User: The target is a histidine kinase from Planctomycetaceae, possibly just one domain of it.

Target sequence: MGFFDRFKSKPAAATVSSADSVARIMVVLECDGDQVLFILLADDGTINRMGTGTEDNREQGLFIGVIDTVAFVTVRSVCSPVLDDWIGGYGDPDAAGKRCKLLVGFQTSAGAELLSQWEYGTESKGPPAEVIAVVKRAVQATEDWYAEQKALSADG

Starting minibinder: LRFLEELREKFKGRLDEEEEKFFEEFLKFLSSPVFKRQVEEGEISYEKAVEAFEEFLRILRIFRER

Folding the sequences together gives this model.
Amino acid sequence: MGFFDRFKSKPAAATVSSADSVARIMVVLECDGDQVLFILLADDGTINRMGTGTEDNREQGLFIGVIDTVAFVTVRSVCSPVLDDWIGGYGDPDAAGKRCKLLVGFQTSAGAELLSQWEYGTESKGPPAEVIAVVKRAVQATEDWYAEQKALSADG
Amino acid sequence: LRFLEELREKFKGRLDEEEEKFFEEFLKFLSSPVFKRQVEEGEISYEKAVEAFEEFLRILRIFRER
């Protein structure tokens, strides 16, 4: 896997490991040119979600609202210090299968942004487990809310 | 309704073709019973929803540029 190391100059800027300062978590996933997932989740419970992250995402629905703040806390709890090593842009020159593009991002209360961006293939080595853990937890923590929004939208 | 027309004017000429599709979905969402219920219950405001949509666009632009 080919990737570029990101170097942060001293004195240190914001980090993911400064978990008390992370105020928003962002996940964007595109596969074969189609956006299949967007999640923006803030510590005040503000949520913006579109898509399921899977192939059954043909009928995307963008929903904005407020979710219980436990959702944010839950996602932040899997943001390990190792994620600081993965800030930057990474590509796989040997990518095979469907071509996917992933952004996992963090914004601090001071407004700094820390982005982990990946280009990979579904049939080759993908992003590190620590990056994938954020994606899975963000989907999991917001799934019931998203399903409820879709059901309420269909009722009207 | 008048708010939606003001939003159309605000974003007129400032969105590319893909972003226009997301904007139309956003306007549909603002008109939906699910959003109106959230506003009636005090969970969110129209202004807060617009801010969230603007952030949606900003993040997508960053994502697409890399």
């Amino acid at each position: 896997m080919g990737f570029f190391d990101r170097f942060k100059s001293k004195p240190a800027a914001a980090t993911v490991s400064s978990a008390d300062s992370v105020a928003r978590i962002m996940v964007v996933l595109e596969c074969d040119g189609d956006q299949v997932l967007f999640i923006l989740l803030a510590d005040d419970g503000t949520i913006n979600r579109m898509g399921t992250g899977t192939e059954d995402n043909r009928e995307q629905g963008l929903f904005i609202g407020v979710i219980d703040t436990v959702a944010f806390v839950t996602v932040r709890s899997v943001c390990s210090p190792v994620l600081d090593d993965w800030i930057g842009g990474y590509g796989d020159p040997d990518a095979a299968g469907k071509r996917c593009k992933l952004l996992v991002g963090f914004q601090t209360s001071a407004g700094a942004e820390l982005l982990s961006q990946w280009e990979y293939g579904t049939e080759s080595k993908g992003p590190p487990a620590e990056v994938i853990a954020v994606v899975k937890r963000a989907v999991q923590a917001t799934e019931d809310w998203y399903a409820e929004q879709k059901a309420l939208s269909a009722d009207g | 309704l008048r708010f939606l027309e003001e939003l159309r004017e605000k974003f007129k000429g400032r969105l590319d073709e893909e972003e226009e599709k997301f904007f139309e979905e956003f306007l549909k969402f603002l008109s939906s019973p699910v959003f109106k219920r959230q506003v009636e219950e005090g969970e969110i405001s129209y202004e807060k929803a617009v801010e969230a949509f603007e952030e949606f666009l900003r993040i997508l632009r960053i994502f697409r540029e890399r």

Advisor: All structures and binding effects here are computational predictions, with no experimental measurements behind them.

User: What happens with leucine in place of the binder's Glu43?

Advisor: Glu43 sits in a loop and only grazes the target's Val66. The mutation is predicted to be harmless, and the starting design remains the current lead. Leucine makes the same faint contact, so it probably has little to bury itself against.

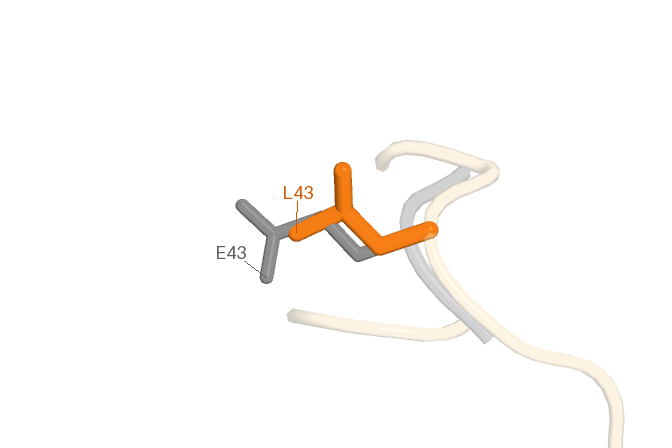
Leucine replacing binder Glu43, with the old side chain gray and the new one orange; target residues, blue in these close-ups, are too distant to appear. Only one of the repeated predictions is pictured each time, with dashes for its possible hydrogen bonds; the discussion ignores those that don't recur across predictions.

User: How about methionine in place of Phe26, with tyrosine in place of Phe63?

Advisor: The binder's Phe26, in helix 2, rests against target Ile64. Its Phe63, in helix 4, contacts target Val28, Glu30, Leu102 and Leu103, and also Lys101, with a backbone hydrogen bond. This mutant ranks far worse and cannot be placed reliably on the target. Losing one ring or adding a hydroxyl to the other could disturb packing, but their effects cannot be separated.

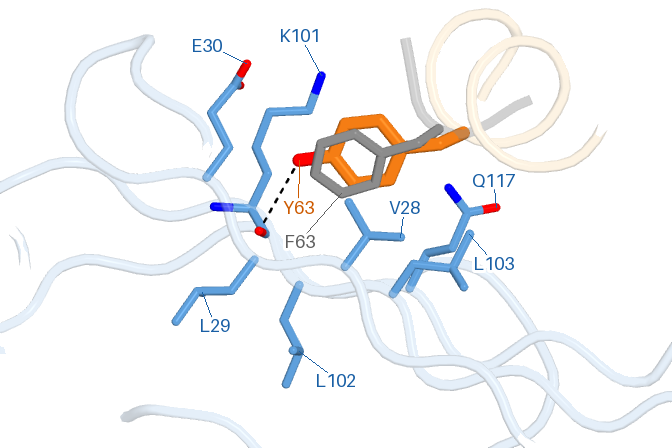
Tyrosine replacing binder Phe63, near target Val28, Glu30, Lys101 and Leu103.

User: And serine in place of Val34?

Advisor: Binder Val34, in helix 3, leans on target Leu152. Serine is expected to enhance affinity, and this mutant becomes the current lead. It contacts the target's Phe63 and hydrogen-bonds to its Gln149, suggesting that a small hydroxyl uses a polar partner that valine cannot.

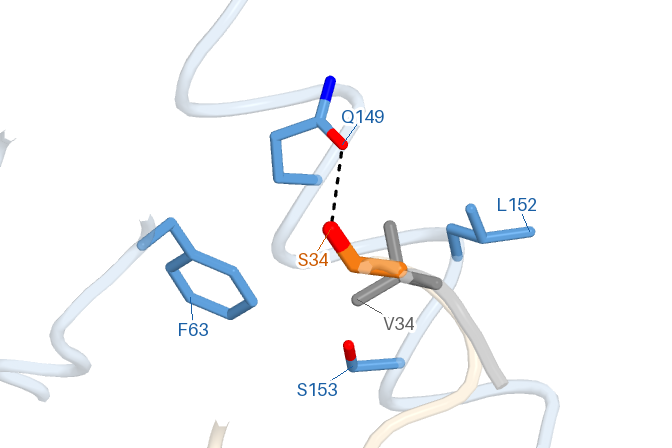
Serine replacing binder Val34, beside target Phe63, Gln149 and Leu152.

User: What about alanine in place of the binder's Phe63?

Advisor: That ring spans target Val28, Glu30 and Lys101 through Leu103. Removing it is predicted to be harmful, so the current lead stands. Alanine keeps only Val28 and Leu103, and the reduced coverage is a likely cost.

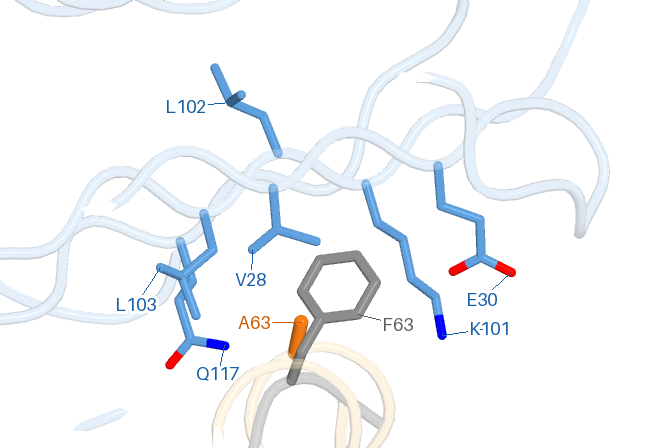
Alanine replacing binder Phe63, facing target Val28, Lys101 and Leu103.

User: Suppose alanine in place of Phe63 comes with leucine in place of Ile44.

Advisor: Binder Phe63 covers that same patch, while Ile44, in a loop, touches target Ile64. The pair is predicted to be advantageous, and both mutations enter the current lead. Ala63 again reaches only target Val28 and Leu103, and Leu44 still meets Ile64. Since alanine alone ranks worse, leucine appears to make the difference in this combination, though the contacts do not show why.

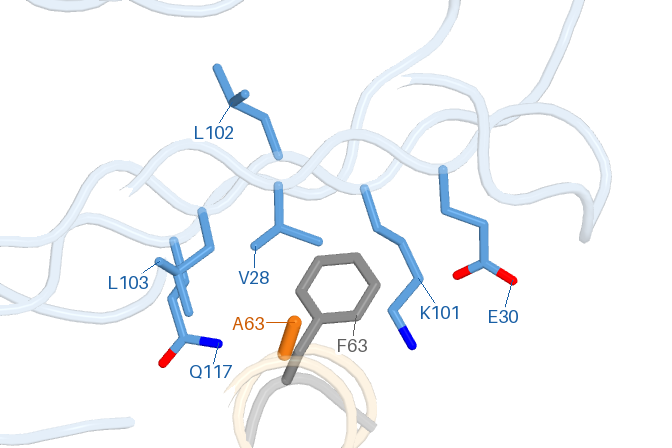
Alanine replacing binder Phe63 in the double mutant, near target Val28 and Leu103.

User: What does threonine in place of Gln38 do?

Advisor: From helix 3, binder Gln38 hydrogen-bonds to the backbone of target Ile64. Threonine is expected to reduce affinity sharply and is not kept. It makes no lasting target contact, and the binder's Ser34 also loses target Phe63 and Gln149. A short, branched side chain probably cannot span the gap and may unsettle the helix.

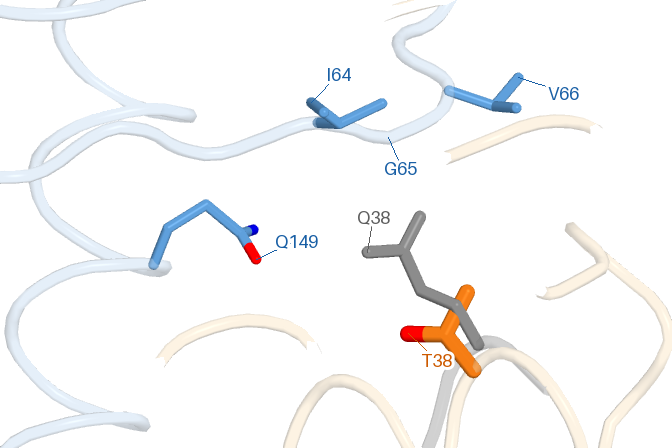
Threonine replacing binder Gln38, opposite target Ile64, Gly65 and Val66.

User: And glutamate in place of Arg66?

Advisor: Arg66, the binder's last residue, touches target Phe7 and forms a salt bridge with Glu119. The reversal is predicted to be tolerated, leaving the current lead unchanged. Glutamate puts a like charge near target Glu119 without evident cost, perhaps because a chain end adjusts easily.

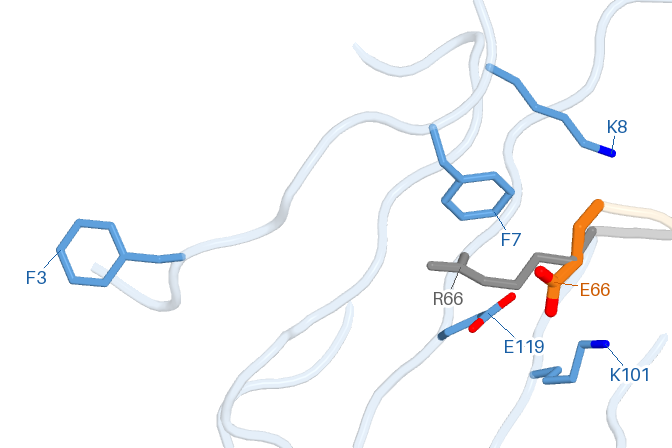
Glutamate replacing binder Arg66, near target Phe7 and Glu119.

User: What about valine in place of Ala52, with glutamine in place of Phe56?

Advisor: Both lie in binder helix 4. Ala52 touches target Ile64 and hydrogen-bonds through its backbone to Asn48, while Phe56 contacts target Phe38, Met50 and Leu62. The mutant ranks better and takes over as the current lead. Val52 nestles against target Asn48 and Ile64, and Gln56 keeps Phe38 while hydrogen-bonding to Asn48. The pair may suit this mixed polar and hydrophobic surface, but neither can be credited alone.

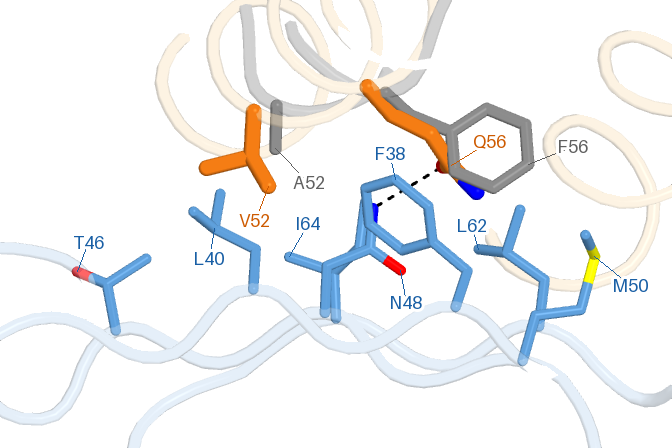
Valine replacing binder Ala52 and glutamine replacing Phe56, around target Phe38, Asn48 and Ile64.

User: How does tyrosine in place of Phe22 fare?

Advisor: Binder Phe22, in helix 2, lies against target Gln35 and Met50. No real change in affinity is expected, and the current lead stays. Tyrosine keeps both contacts, so there seems to be room for its hydroxyl.

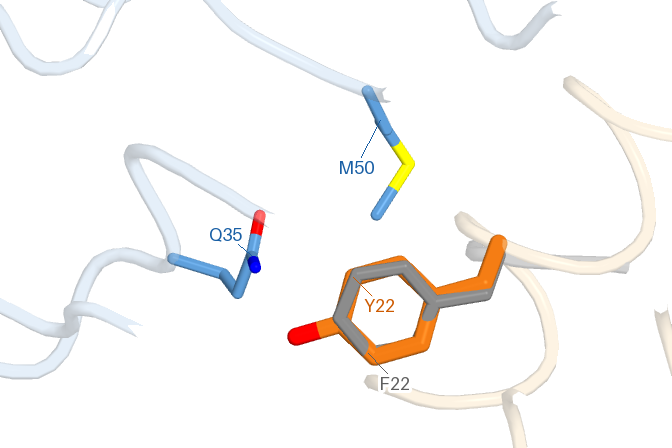
Tyrosine replacing binder Phe22, beside target Gln35 and Met50.

User: And alanine in place of both Glu25 and Pro33?

Advisor: Binder Glu25, in helix 2, touches target Leu62, and Pro33, in helix 3, touches target Leu152 and Ser153. The pair is predicted to be harmless but is not adopted. Ala25 still reaches Leu62, while Ala33 only brushes its partners. Binder Arg37 now meets target Leu152, which may compensate.

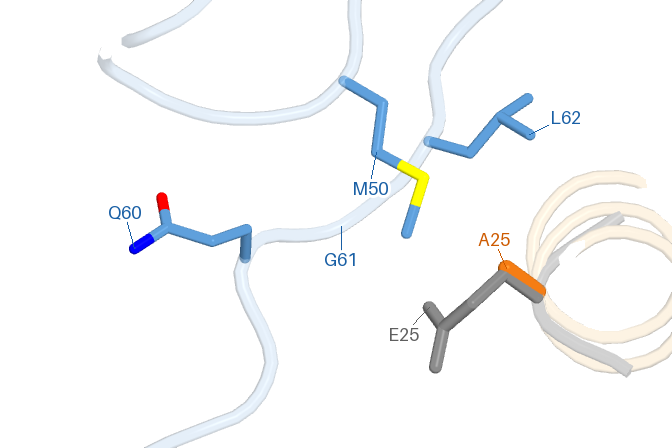
Alanine replacing binder Glu25, near target Met50 and Leu62.

User: What about tyrosine in place of Phe26, with alanine in place of Arg37?

Advisor: In the current lead, Phe26 sits against target Leu62 and Ile64, and Arg37, in helix 3, skims target Leu152. The predicted effect is very damaging, so both mutations are dropped. Tyr26 keeps the ring's partners, and Ala37 has no stable contact. These small contact changes do not explain the loss. Burying a hydroxyl among hydrophobic residues may be costly, though losing arginine could also contribute.

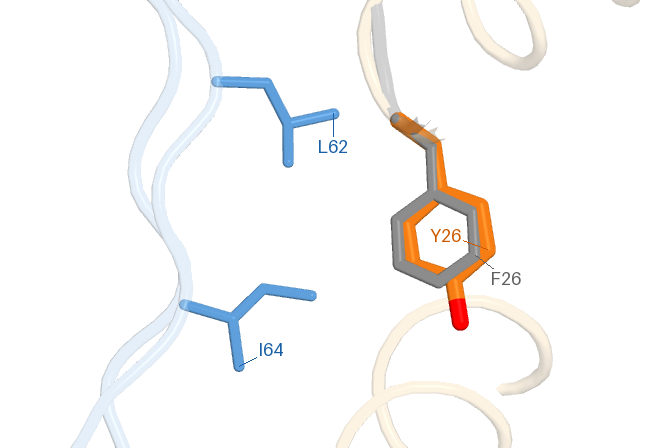
Tyrosine replacing binder Phe26, against target Leu62 and Ile64.

User: What happens with methionine in place of Gln38?

Advisor: Binder Gln38 supplies the hydrogen bond to the target's Ile64 backbone. This mutant ranks about level with the current lead, which is retained. Methionine gives up the bond and lies against target Gly65. Taken with threonine, this suggests that a long, flexible side chain matters more here than the bond itself.

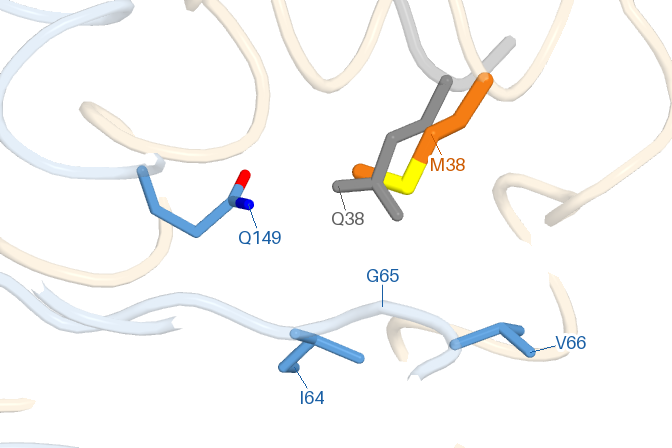
Methionine replacing binder Gln38, alongside target Ile64 and Gly65.

User: And tryptophan in place of Phe29, with phenylalanine in place of Ala49?

Advisor: Binder Phe29, in helix 2, covers target Leu62, Phe63 and Ile64, and Ala49, in helix 4, just reaches Ile64. The pair is predicted to be severely harmful and is discarded. No dependable binding arrangement emerges. Both side chains grow, so crowding near target Ile64 or within the binder is plausible, with either possibly responsible.

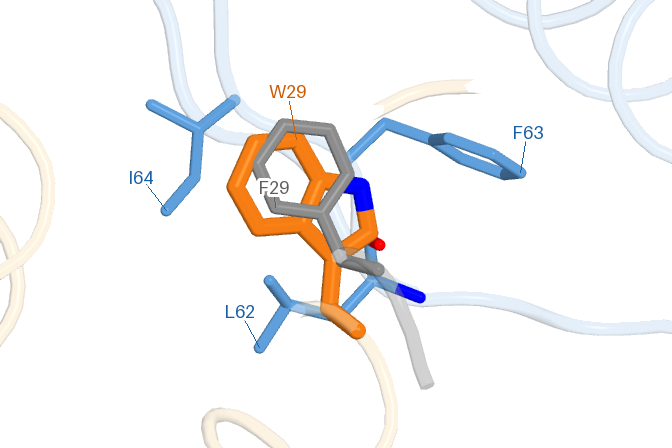
Tryptophan replacing binder Phe29, by target Leu62, Phe63 and Ile64.

User: How about tyrosine in place of Phe22, with tryptophan in place of Phe26?

Advisor: Binder Phe22 contacts target Gln35 and Met50, and Phe26 contacts target Leu62 and Ile64. A large drop in affinity is expected, so the current lead holds. Tyr22 keeps its partners and adds a hydrogen bond to Gln35, but Trp26 loses Ile64, and binder Phe53 loses Leu62. Because Tyr22 alone is predicted to be tolerated, tryptophan is the likely cause, perhaps being too bulky for this site.

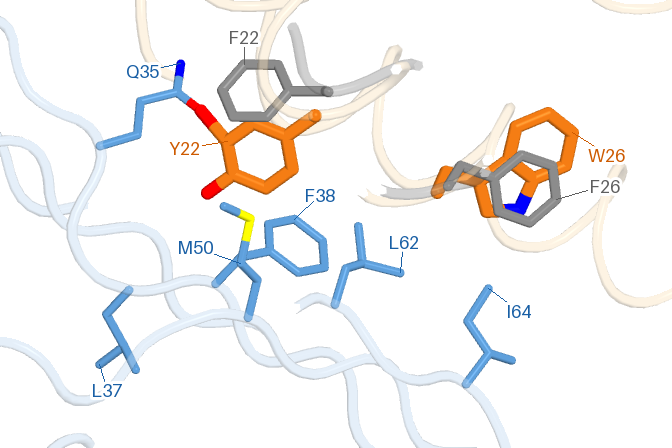
Tyrosine replacing binder Phe22 and tryptophan replacing Phe26, near target Gln35, Met50, Leu62 and Ile64.

User: What does tyrosine in place of Val39 do?

Advisor: Binder Val39, in helix 3, has no consistent contact with the target. The prediction is neutral, and valine stays. Tyrosine finds no partner either, so this position probably lies outside the interface.

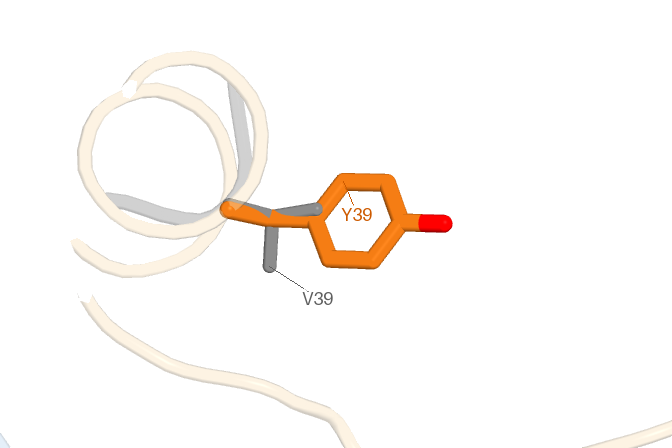
Tyrosine replacing binder Val39, with no target residue near enough to show.

User: And arginine in place of Gln56, with glutamate in place of Arg66?

Advisor: Binder Gln56 touches target Phe38 and hydrogen-bonds to Asn48, while Arg66 contacts target Phe7 and pairs with Glu119. The mutant ranks worse and is set aside. Arg56 keeps Phe38 but bonds to target Gln35 instead, and Glu66 moves to target Lys8. Glu66 is predicted to be harmless in an earlier lead, so suspicion falls on the long, charged Arg56, although it is not tested alone.

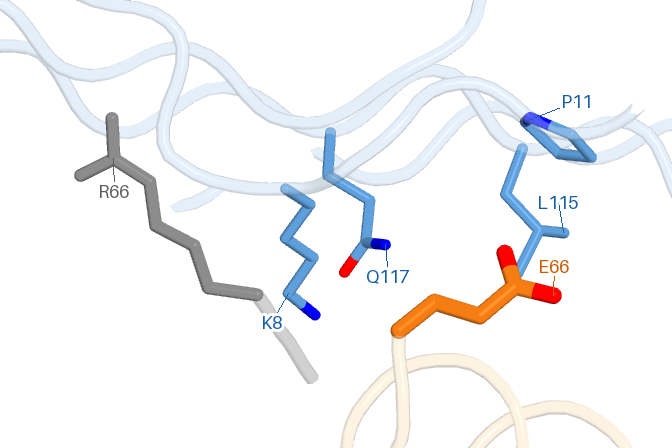
Glutamate replacing binder Arg66, near target Lys8, Leu115 and Gln117, with the old binder overlaid on the new pose.

User: What about methionine in place of Gln56, with leucine in place of Ala63?

Advisor: Binder Gln56 engages target Phe38 and Asn48, and Ala63 touches target Val28 and Leu103. Together the mutations are predicted to be tolerated, without displacing the current lead. Met56 contacts target Phe38, Met50 and Leu62, while Leu63 adds target Lys101. The extra packing may offset the lost hydrogen bond.

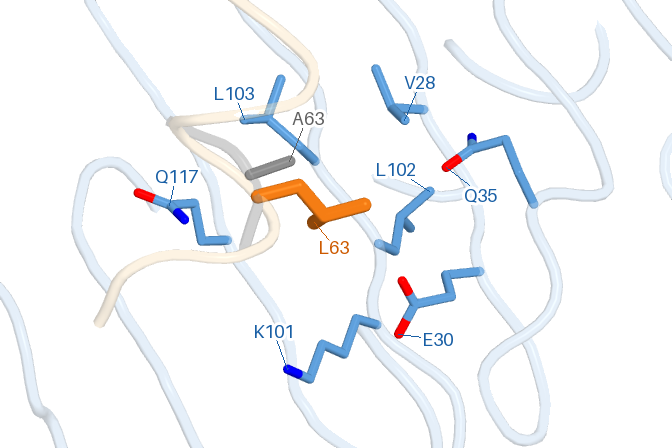
Leucine replacing binder Ala63, near target Val28, Lys101 and Leu103.

User: And asparagine in place of Phe26, with arginine in place of Ala49?

Advisor: Binder Phe26 rests on target Leu62 and Ile64, and Ala49 lightly touches Ile64. This mutant ranks much worse and is not carried forward. Its position on the target is uncertain. Both mutations bring polar groups to a hydrophobic patch, a likely penalty that cannot be assigned to just one.

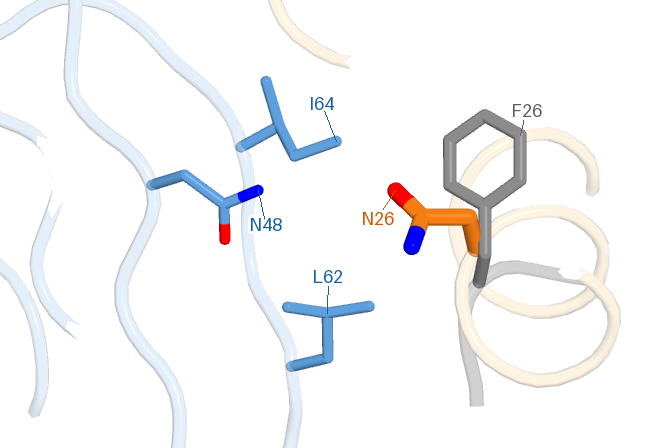
Asparagine replacing binder Phe26, near target Asn48, Leu62 and Ile64.

User: Which design is best overall?

Advisor: It is the current lead, carrying Ser34, Leu44, Val52, Gln56 and Ala63. It ranks far better than the starting design, and its interface is predicted with confidence.

Final sequence: LRFLEELREKFKGRLDEEEEKFFEEFLKFLSSPSFKRQVEEGELSYEKAVEVFEEQLRILRIARER

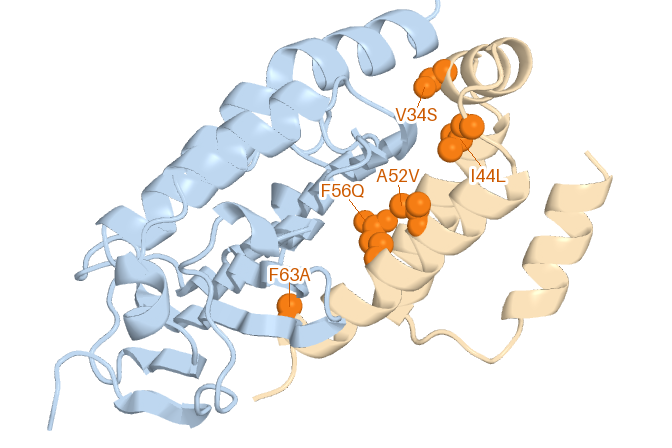
The final complex, with the target pale blue, the binder pale orange and side chains that differ from the start as orange spheres.

User: What does this target want from a binder?

Advisor: The predictions favor hydrophobic cover over the target's Leu62 to Ile64 stretch, supplied by binder Phe26, Phe29, Leu44, Val52 and Phe53. Phenylalanine looks safest at position 26, since every mutant altering it ranks far worse, though each carries a second mutation. Along helix 4, Ile59 and Leu60 cover target Phe38, while Glu55 and Arg58 form salt bridges with target Arg24 and Glu113, and none of these binder residues is varied.

Nearby, the predictions favor a small hydroxyl at binder position 34 for target Gln149, a long side chain such as glutamine or methionine at 38, and an uncharged one at 56, where glutamine can bond to target Asn48. Alanine at 63 is favored only alongside Leu44. Binder positions 39, 43 and 66 appear permissive, and 22 accepts phenylalanine or tyrosine.

They argue against threonine at binder position 38 and tryptophan at 26 and, less certainly, against arginine at 56, polar groups at 26 and extra bulk at 29 or 49.